# Mutations in a minibinder against a DUF7344 protein

The target was the DUF7344 domain-containing protein from Haloarcula sp. Atlit-7R.

Target sequence: MTNRSAFPELSDTEYHSLLSSKRRRATLVALADQEHPVDLTDLAVAVGAHETNTPASEVAVDDLVVLSLHHHHLPKMNDLGVLDYDPKTKRVR

Starting binder sequence: MERLRRLKREVVRLMLSDLPPEEIARRLQRIYRELIRLLDELRGIPPSSPEEQEEYDEDIREINKAFTIIRRWMALYRRYRRRRRRRRQ

Modelled complex:
């Protein structure tokens, strides 16, 4: 069985929007620098650091970044198979 | 070493840019090929001291981080391109 239909049922416009999201691209960059699994709050700091071109040691946890990652970006990226996010433990693999 | 750092910075710059996905993809593919060449160069010159070994390991880690970024995003991009082609039927 070669069932590889892991693709979500998204329109081309929805895919283009996902590819165009700077927050999601920043998330992929941040994940590459982290030891896995990555805690949500550590990821949010790293994402904020990349988005502001600031060292992570100088970035405070931004609750709005955390909430957008937890409720919006990470679930969608998980559904697409780009990463593995567990919302109960709030860790990314 | 300077070449690797420049390529890693370029990957990050492209990922954080306002460029359209098609342009990001074209440039990332070019960088991916350059990273493969760098990896081959590194594997051809084995380290001969503890300091050289540490630098080698760091370079391999940085190349792998860049590969991961590029591969994850390009996988999404290729799925997008395939779906657009199917809509034309």
């Amino acid at each position: 069985m070669t069932n590889r239909s892991a693709f979500p049922e998204l329109s081309d416009t929805e895919y283009h929007s996902l590819l165009s999201s700077k927050r999601r691209r920043a998330t992929l960059v941040a994940l590459a620098d982290q030891e896995h699994p990555v805690d949500l709050t550590d990821l949010a700091v790293a994402v904020g650091a990349h988005e502001t071109n600031t060292p992570a040691s100088e970035v405070a946890v931004d609750d709005l970044v955390v909430l957008s990652l937890h409720h919006h970006h990470l679930p969608k990226m998980n559904d697409l198979g780009v990463l593995d996010y567990d919302p109960k433990t709030k860790r990314v693999r | 070493m300077e070449r690797l750092r420049r390529l890693k910075r370029e990957v990050v710059r492209l990922m954080l840019s306002d460029l359209p996905p098609e342009e990001i993809a074209r440039r990332l593919q070019r960088i991916y090929r350059e990273l493969i060449r760098l990896l081959d160069e590194l594997r051809g010159i084995p380290p001969s001291s503890p300091e050289e070994q540490e630098e080698y390991d760091e370079d391999i880690r940085e190349i792998n981080k860049a590969f991961t970024i590029i591969r994850r995003w390009m996988a999404l991009y290729r799925r997008y391109r395939r779906r657009r082609r199917r809509r034309r039927q």

Nothing was measured experimentally; all structures and binding effects were predicted by computation.

1. S17E, L76F and R79Q, placed in the starting binder, shifted predicted binding unfavorably. The backbone of binder Ser17 had hydrogen-bonded to target Arg25, while binder Leu76 had rested against target Leu80 and Val82, and binder Arg79 had bonded to the Leu80 backbone. The variant could not be placed reliably on the target. Phenylalanine may have crowded the hydrophobic patch, but no mutation could be singled out.

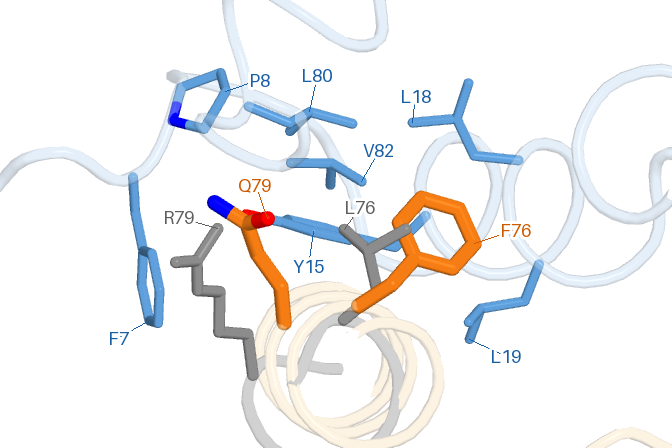
L76F and R79Q laid onto the earlier pose near target Tyr15, Leu80 and Val82, with old side chains gray, new ones orange and target residues blue. In every panel, a dashed line is a polar contact in that particular model; the discussion ignores those that don't recur across predictions.

2. Introduced alone, S17A was a setback for predicted binding. Alanine retains the backbone atoms through which binder Ser17 had bonded to target Arg25, yet no dependable binding arrangement emerged. The serine hydroxyl may have helped shape the loop after the first helix.

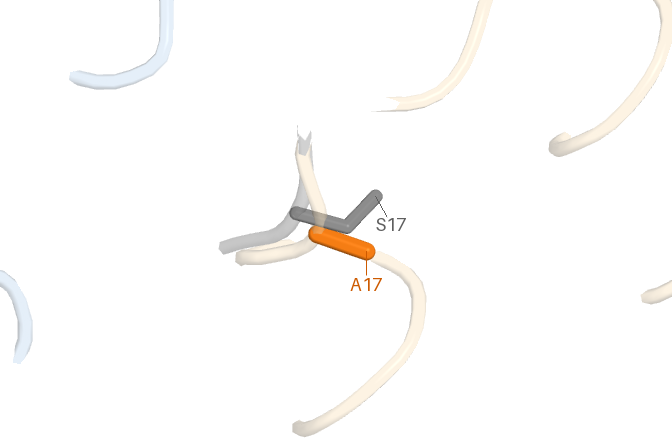
S17A, with no target residue close enough to be drawn.

3. Carrying D18E and Y80R, the variant was predicted to bind more weakly than the working design, still the starting sequence. Binder Asp18 had formed a salt bridge with target Lys22, and binder Tyr80 had lain against target Asp12, Tyr15, His16 and Leu19. The new contacts were uncertain, but flexible, charged arginine was plausibly a poor substitute for that broad ring.

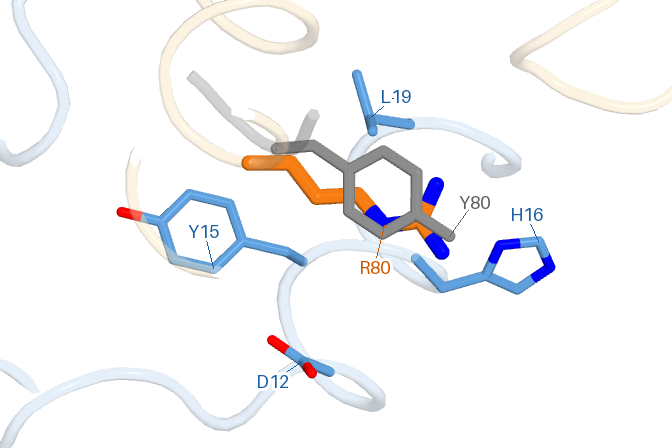
Y80R beside target Asp12, Tyr15, His16 and Leu19.

4. R88N left computed binding about where it was and was not kept. Neither arginine nor asparagine made a lasting target contact from this position in the binder's tail, consistent with the neutral result.

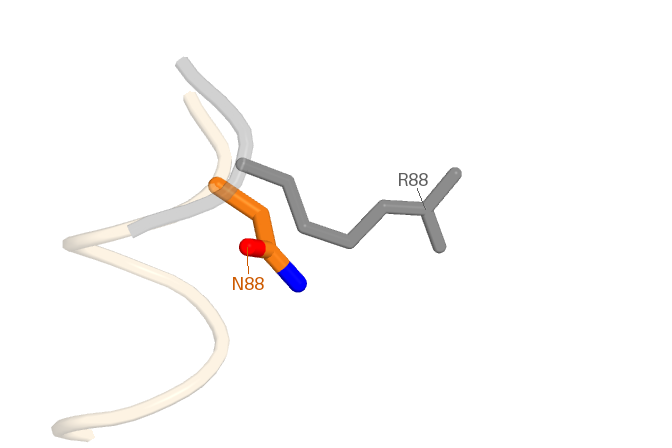
R88N, with no target residue within drawing distance.

5. Together, L16W and I24A were a predicted setback. Binder Leu16, ending the first helix, had nestled against target Ala26 and His50, and binder Ile24, in the second helix, against target Arg25. The variant found no convincing placement. Tryptophan may have been too large for its site, or alanine too small.

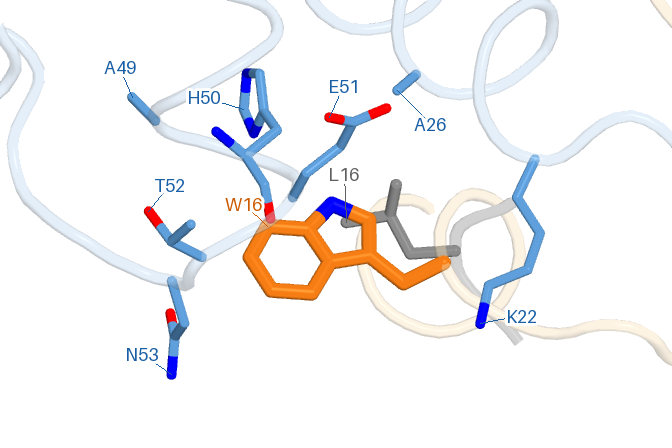
L16W laid onto the earlier pose near target Lys22, Ala26 and His50.

6. With L16P and R82K, the binder was expected to be weaker than the working design. Binder Arg82 had made no persistent contact, so suspicion fell on the loss of Leu16 from target Ala26 and His50. Proline offers less reach and lacks the amide hydrogen used in a helix, although the modelled complex was too uncertain to confirm this explanation.

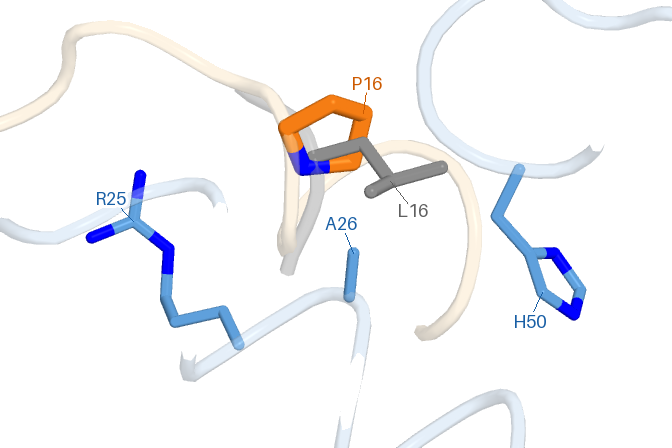
L16P beside target Arg25, Ala26 and His50.

7. V12R and S17A moved predicted binding in an unfavorable direction. Binder Val12 had made a hydrophobic contact with target Val29, which arginine would seem ill suited to replace, and the variant had no well-defined position. However, S17A had already been harmful alone, so the cost of V12R remained unknown.

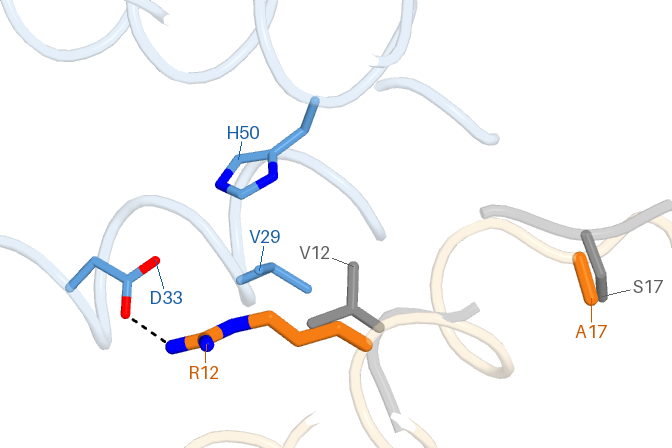
V12R and S17A with target Val29, Asp33 and His50.

8. R79M was a neutral change for modelled binding and was not adopted. Methionine could not reproduce the hydrogen bond from binder Arg79 to the backbone of target Leu80, and only grazed target Tyr15 and Leu80. Binder Arg72 gained a bond to the backbone of target Val82, perhaps compensating.

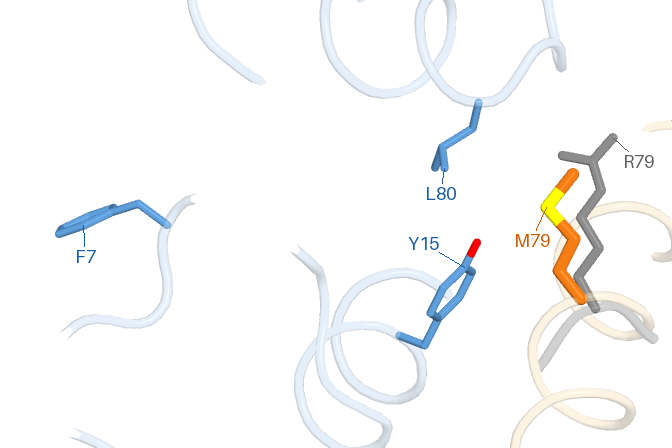
R79M near target Phe7, Tyr15 and Leu80.

9. Carrying E22Q and R82H, the variant was predicted to bind much like the working design, which stayed unchanged. Binder Glu22 had merely brushed target His16, and glutamine made no regular contact. Neither residue at binder position 82 engaged the target, so little appeared to be at stake.

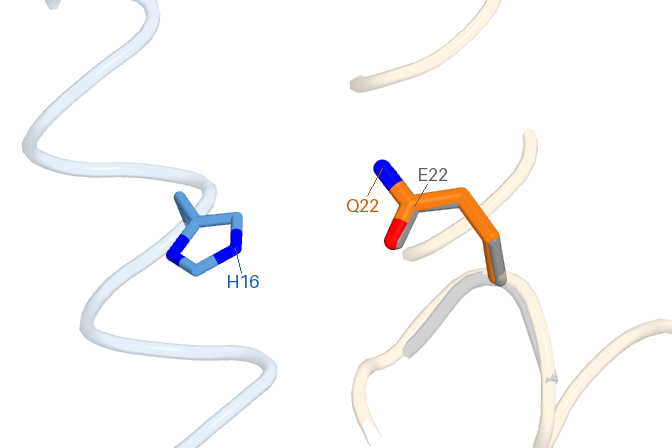
E22Q near target His16.

10. R3E shifted predicted binding favorably and entered the working design. Neither residue at this first-helix position made a steady target contact, so the contacts did not explain the gain. Glutamate near a helix's amino terminus can stabilize it, and the mutation also reduced the binder's positive charge, but both explanations were conjecture.

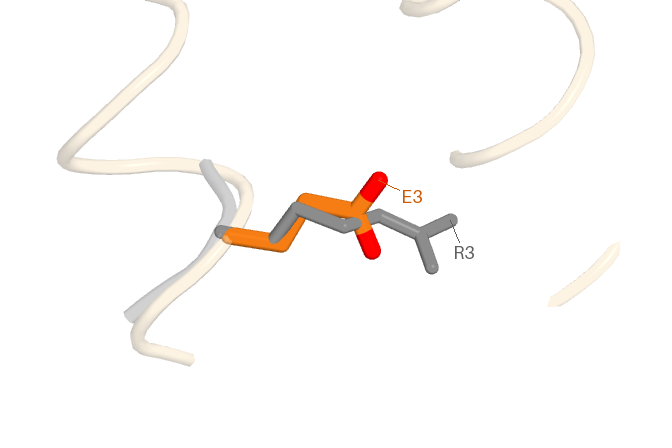
R3E, with no target residue near enough to show.

11. Introduced into this binder, L76I and R83A were a large predicted improvement, and both were carried forward. Binder Ile76 kept leucine's contacts with target Leu80 and Val82 and added target Leu19, suggesting that its branching suited this hydrophobic patch. Binder Ala83 gave up arginine's salt bridge to target Glu9 and bond to the backbone of target Leu10, sitting against target Asp12 and Tyr15. Along the same third helix, Arg72, Arg79 and Tyr80 gained contacts with target Val82, Tyr15 and Asp12, respectively. The helix may have seated better, though neither mutation could be credited alone.

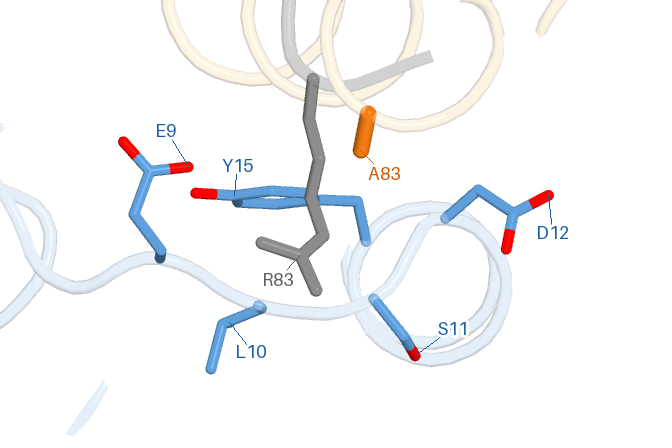
R83A beside target Glu9, Leu10, Asp12 and Tyr15.

12. With R72N and Y80D, the variant was predicted to be a far weaker binder. Binder Arg72 had leaned on target Leu28 and Val82 and bonded to the latter's backbone, a long reach for asparagine. Aspartate removed the ring of binder Tyr80 and may have been repelled by target Asp12. No trustworthy complex was obtained to distinguish these possibilities.

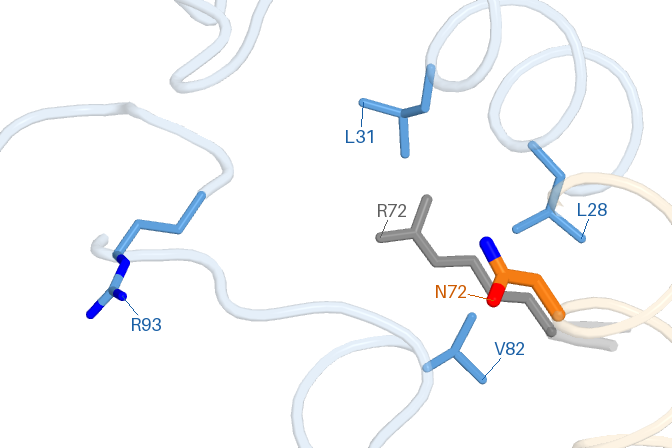
R72N with target Leu28, Leu31, Val82 and Arg93.

13. D18N and I24Y shifted computed binding sharply for the worse. Binder Asn18 lost the salt bridge to target Lys22, and binder Tyr24 only skimmed target Tyr15 and Arg25, whereas isoleucine had packed against Arg25. The binder moved, gaining some contacts but pulling its Met15 off target Arg25 and Leu28 and its Pro21 off target Leu19. The lost packing may have outweighed the gains.

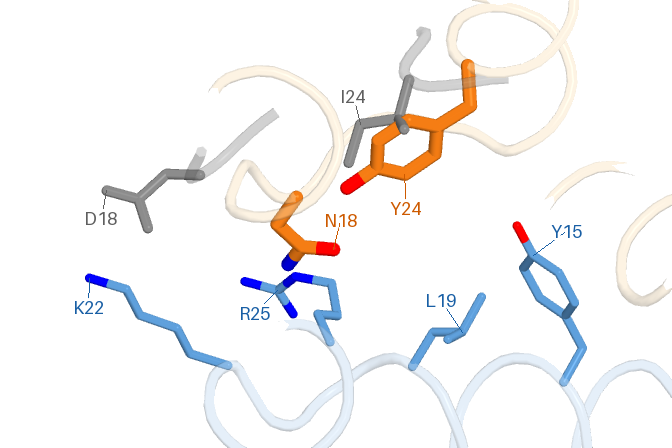
I24Y and D18N near target Tyr15, Leu19, Lys22 and Arg25.

14. L14F, K65G and I76S were a major setback for predicted binding. Binder Leu14 had scarcely reached target Arg25, but binder Lys65 had formed a salt bridge with target Asp33, and binder Ile76 had covered target Leu19, Leu80 and Val82. The variant's placement was unresolved. Glycine may have loosened the third helix, and small, polar serine probably suited the hydrophobic patch poorly.

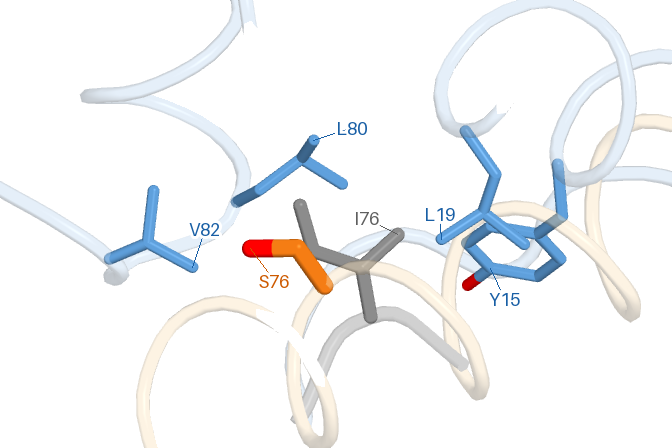
I76S laid onto the earlier pose beside target Tyr15, Leu19, Leu80 and Val82.

15. Carrying I24R, K65Q and W73Y, the binder was predicted to be stronger and became the working design. Binder Trp73 had contacted target Leu19, Arg25 and Leu28; tyrosine kept Leu19 and added a hydrogen bond to target Tyr15. The binder shifted, bringing its Leu16 against target Lys22 and its Pro21 against target Tyr15, while a backbone bond to target Arg25 passed from binder Ser17 to Leu16. There were apparent costs: the salt bridges from binder positions 65 and 18 to target Asp33 and Lys22 disappeared, and binder Arg24 lay near the like charge of target Arg25. The new hydrogen bond and seating may have outweighed these, but the mutations were not tested separately.

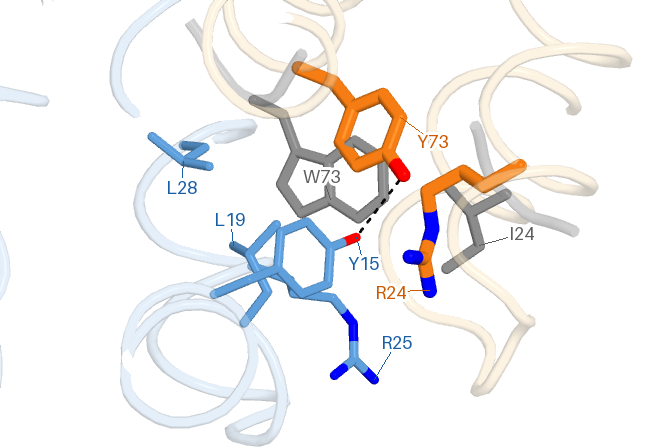
W73Y and I24R with target Tyr15, Leu19, Arg25 and Leu28.

16. R72Q left predicted binding essentially unchanged and was not retained. In the new seating, binder Arg72 had rested on target Leu31, whereas glutamine lightly touched target Leu28. The long, charged side chain apparently contributed little in this arrangement.

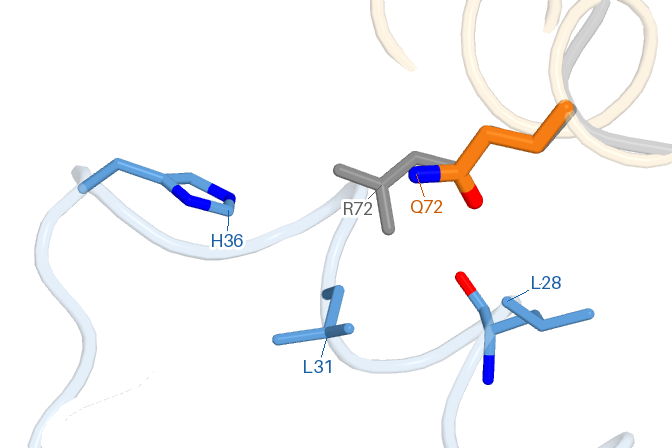
R72Q near target Leu28, Leu31 and His36.

17. P21F and A83N were a setback for modelled binding. Binder position 21 exchanged target Tyr15 for His16, Leu19 and Ser20, and binder position 83 exchanged target Glu9 for Asp12. Some earlier contacts with target Arg25 returned, but the hydrogen bonds from binder Leu16 to target Arg25 and binder Tyr73 to target Tyr15 were lost. The larger side chains may have disturbed the seating.

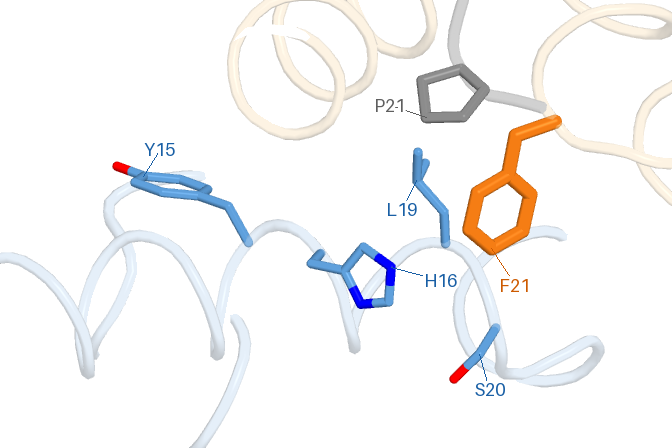
P21F beside target Tyr15, His16, Leu19 and Ser20.

18. With L16I and R84P, the variant was expected to bind far more weakly than the working design. Binder Ile16 still touched target Lys22, Ala26 and His50 but lost leucine's packing and backbone bond with target Arg25. Binder Pro84 replaced a salt bridge to target Asp12 with a backbone hydrogen bond and a contact with target Glu9. The bond from binder Tyr73 to target Tyr15 also vanished. Either isoleucine's branching or a proline-distorted third helix could have contributed.

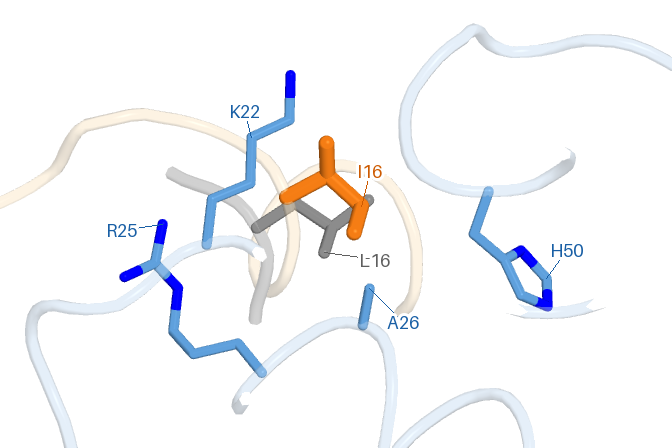
L16I with target Lys22, Arg25, Ala26 and His50.

The best design overall was variant 15, which carried R3E, I24R, K65Q, W73Y, L76I and R83A. Its predicted binding was far better than that of the starting binder, and its interface was modelled with confidence.

Final sequence: MEELRRLKREVVRLMLSDLPPEERARRLQRIYRELIRLLDELRGIPPSSPEEQEEYDEDIREINQAFTIIRRYMAIYRRYRRARRRRRQ

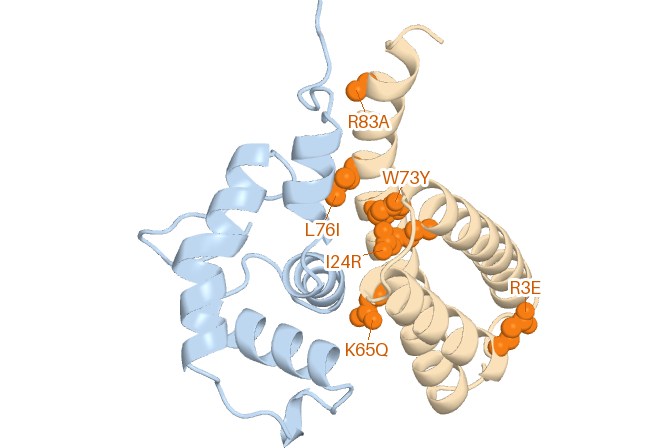
The final complex, with the target pale blue, the binder pale orange and side chains that differ from the start as orange spheres.

Against this target, the predictions favored a hydrophobic center built from moderately sized side chains. On the binder's first helix, Val12 and Met15 covered target Val29, Met15 also reached target Leu28, and Leu16 fitted against target Lys22, Arg25, Ala26 and His50. The backbones of binder Met15 and Leu16 bonded to target Arg25. On the third helix, Ile69 met target Val29 and Ala32, and Ile76 met target Tyr15, Leu18 and Val82. Binder tyrosines at 73 and 80 engaged target Tyr15 by hydrogen bonding and packing, respectively.

Around this center, the favored design offered complementary charges: binder Lys8 for target Asp33, binder Asp18 for target Arg25, and binder Arg84, Arg86 and Arg87 for the acidic target pair Glu9 and Asp12. Single mutations supported serine over alanine at binder position 17 and glutamate over arginine at 3, while positions 72, 79 and 88 each tolerated a substitution. The predictions disfavored variants that replaced binder Leu16, Asp18 or Tyr80, put aromatic rings at 21 or 24, placed serine or phenylalanine at 76, or introduced proline or glycine into a helix, although each of these warnings came from mutations made in combination.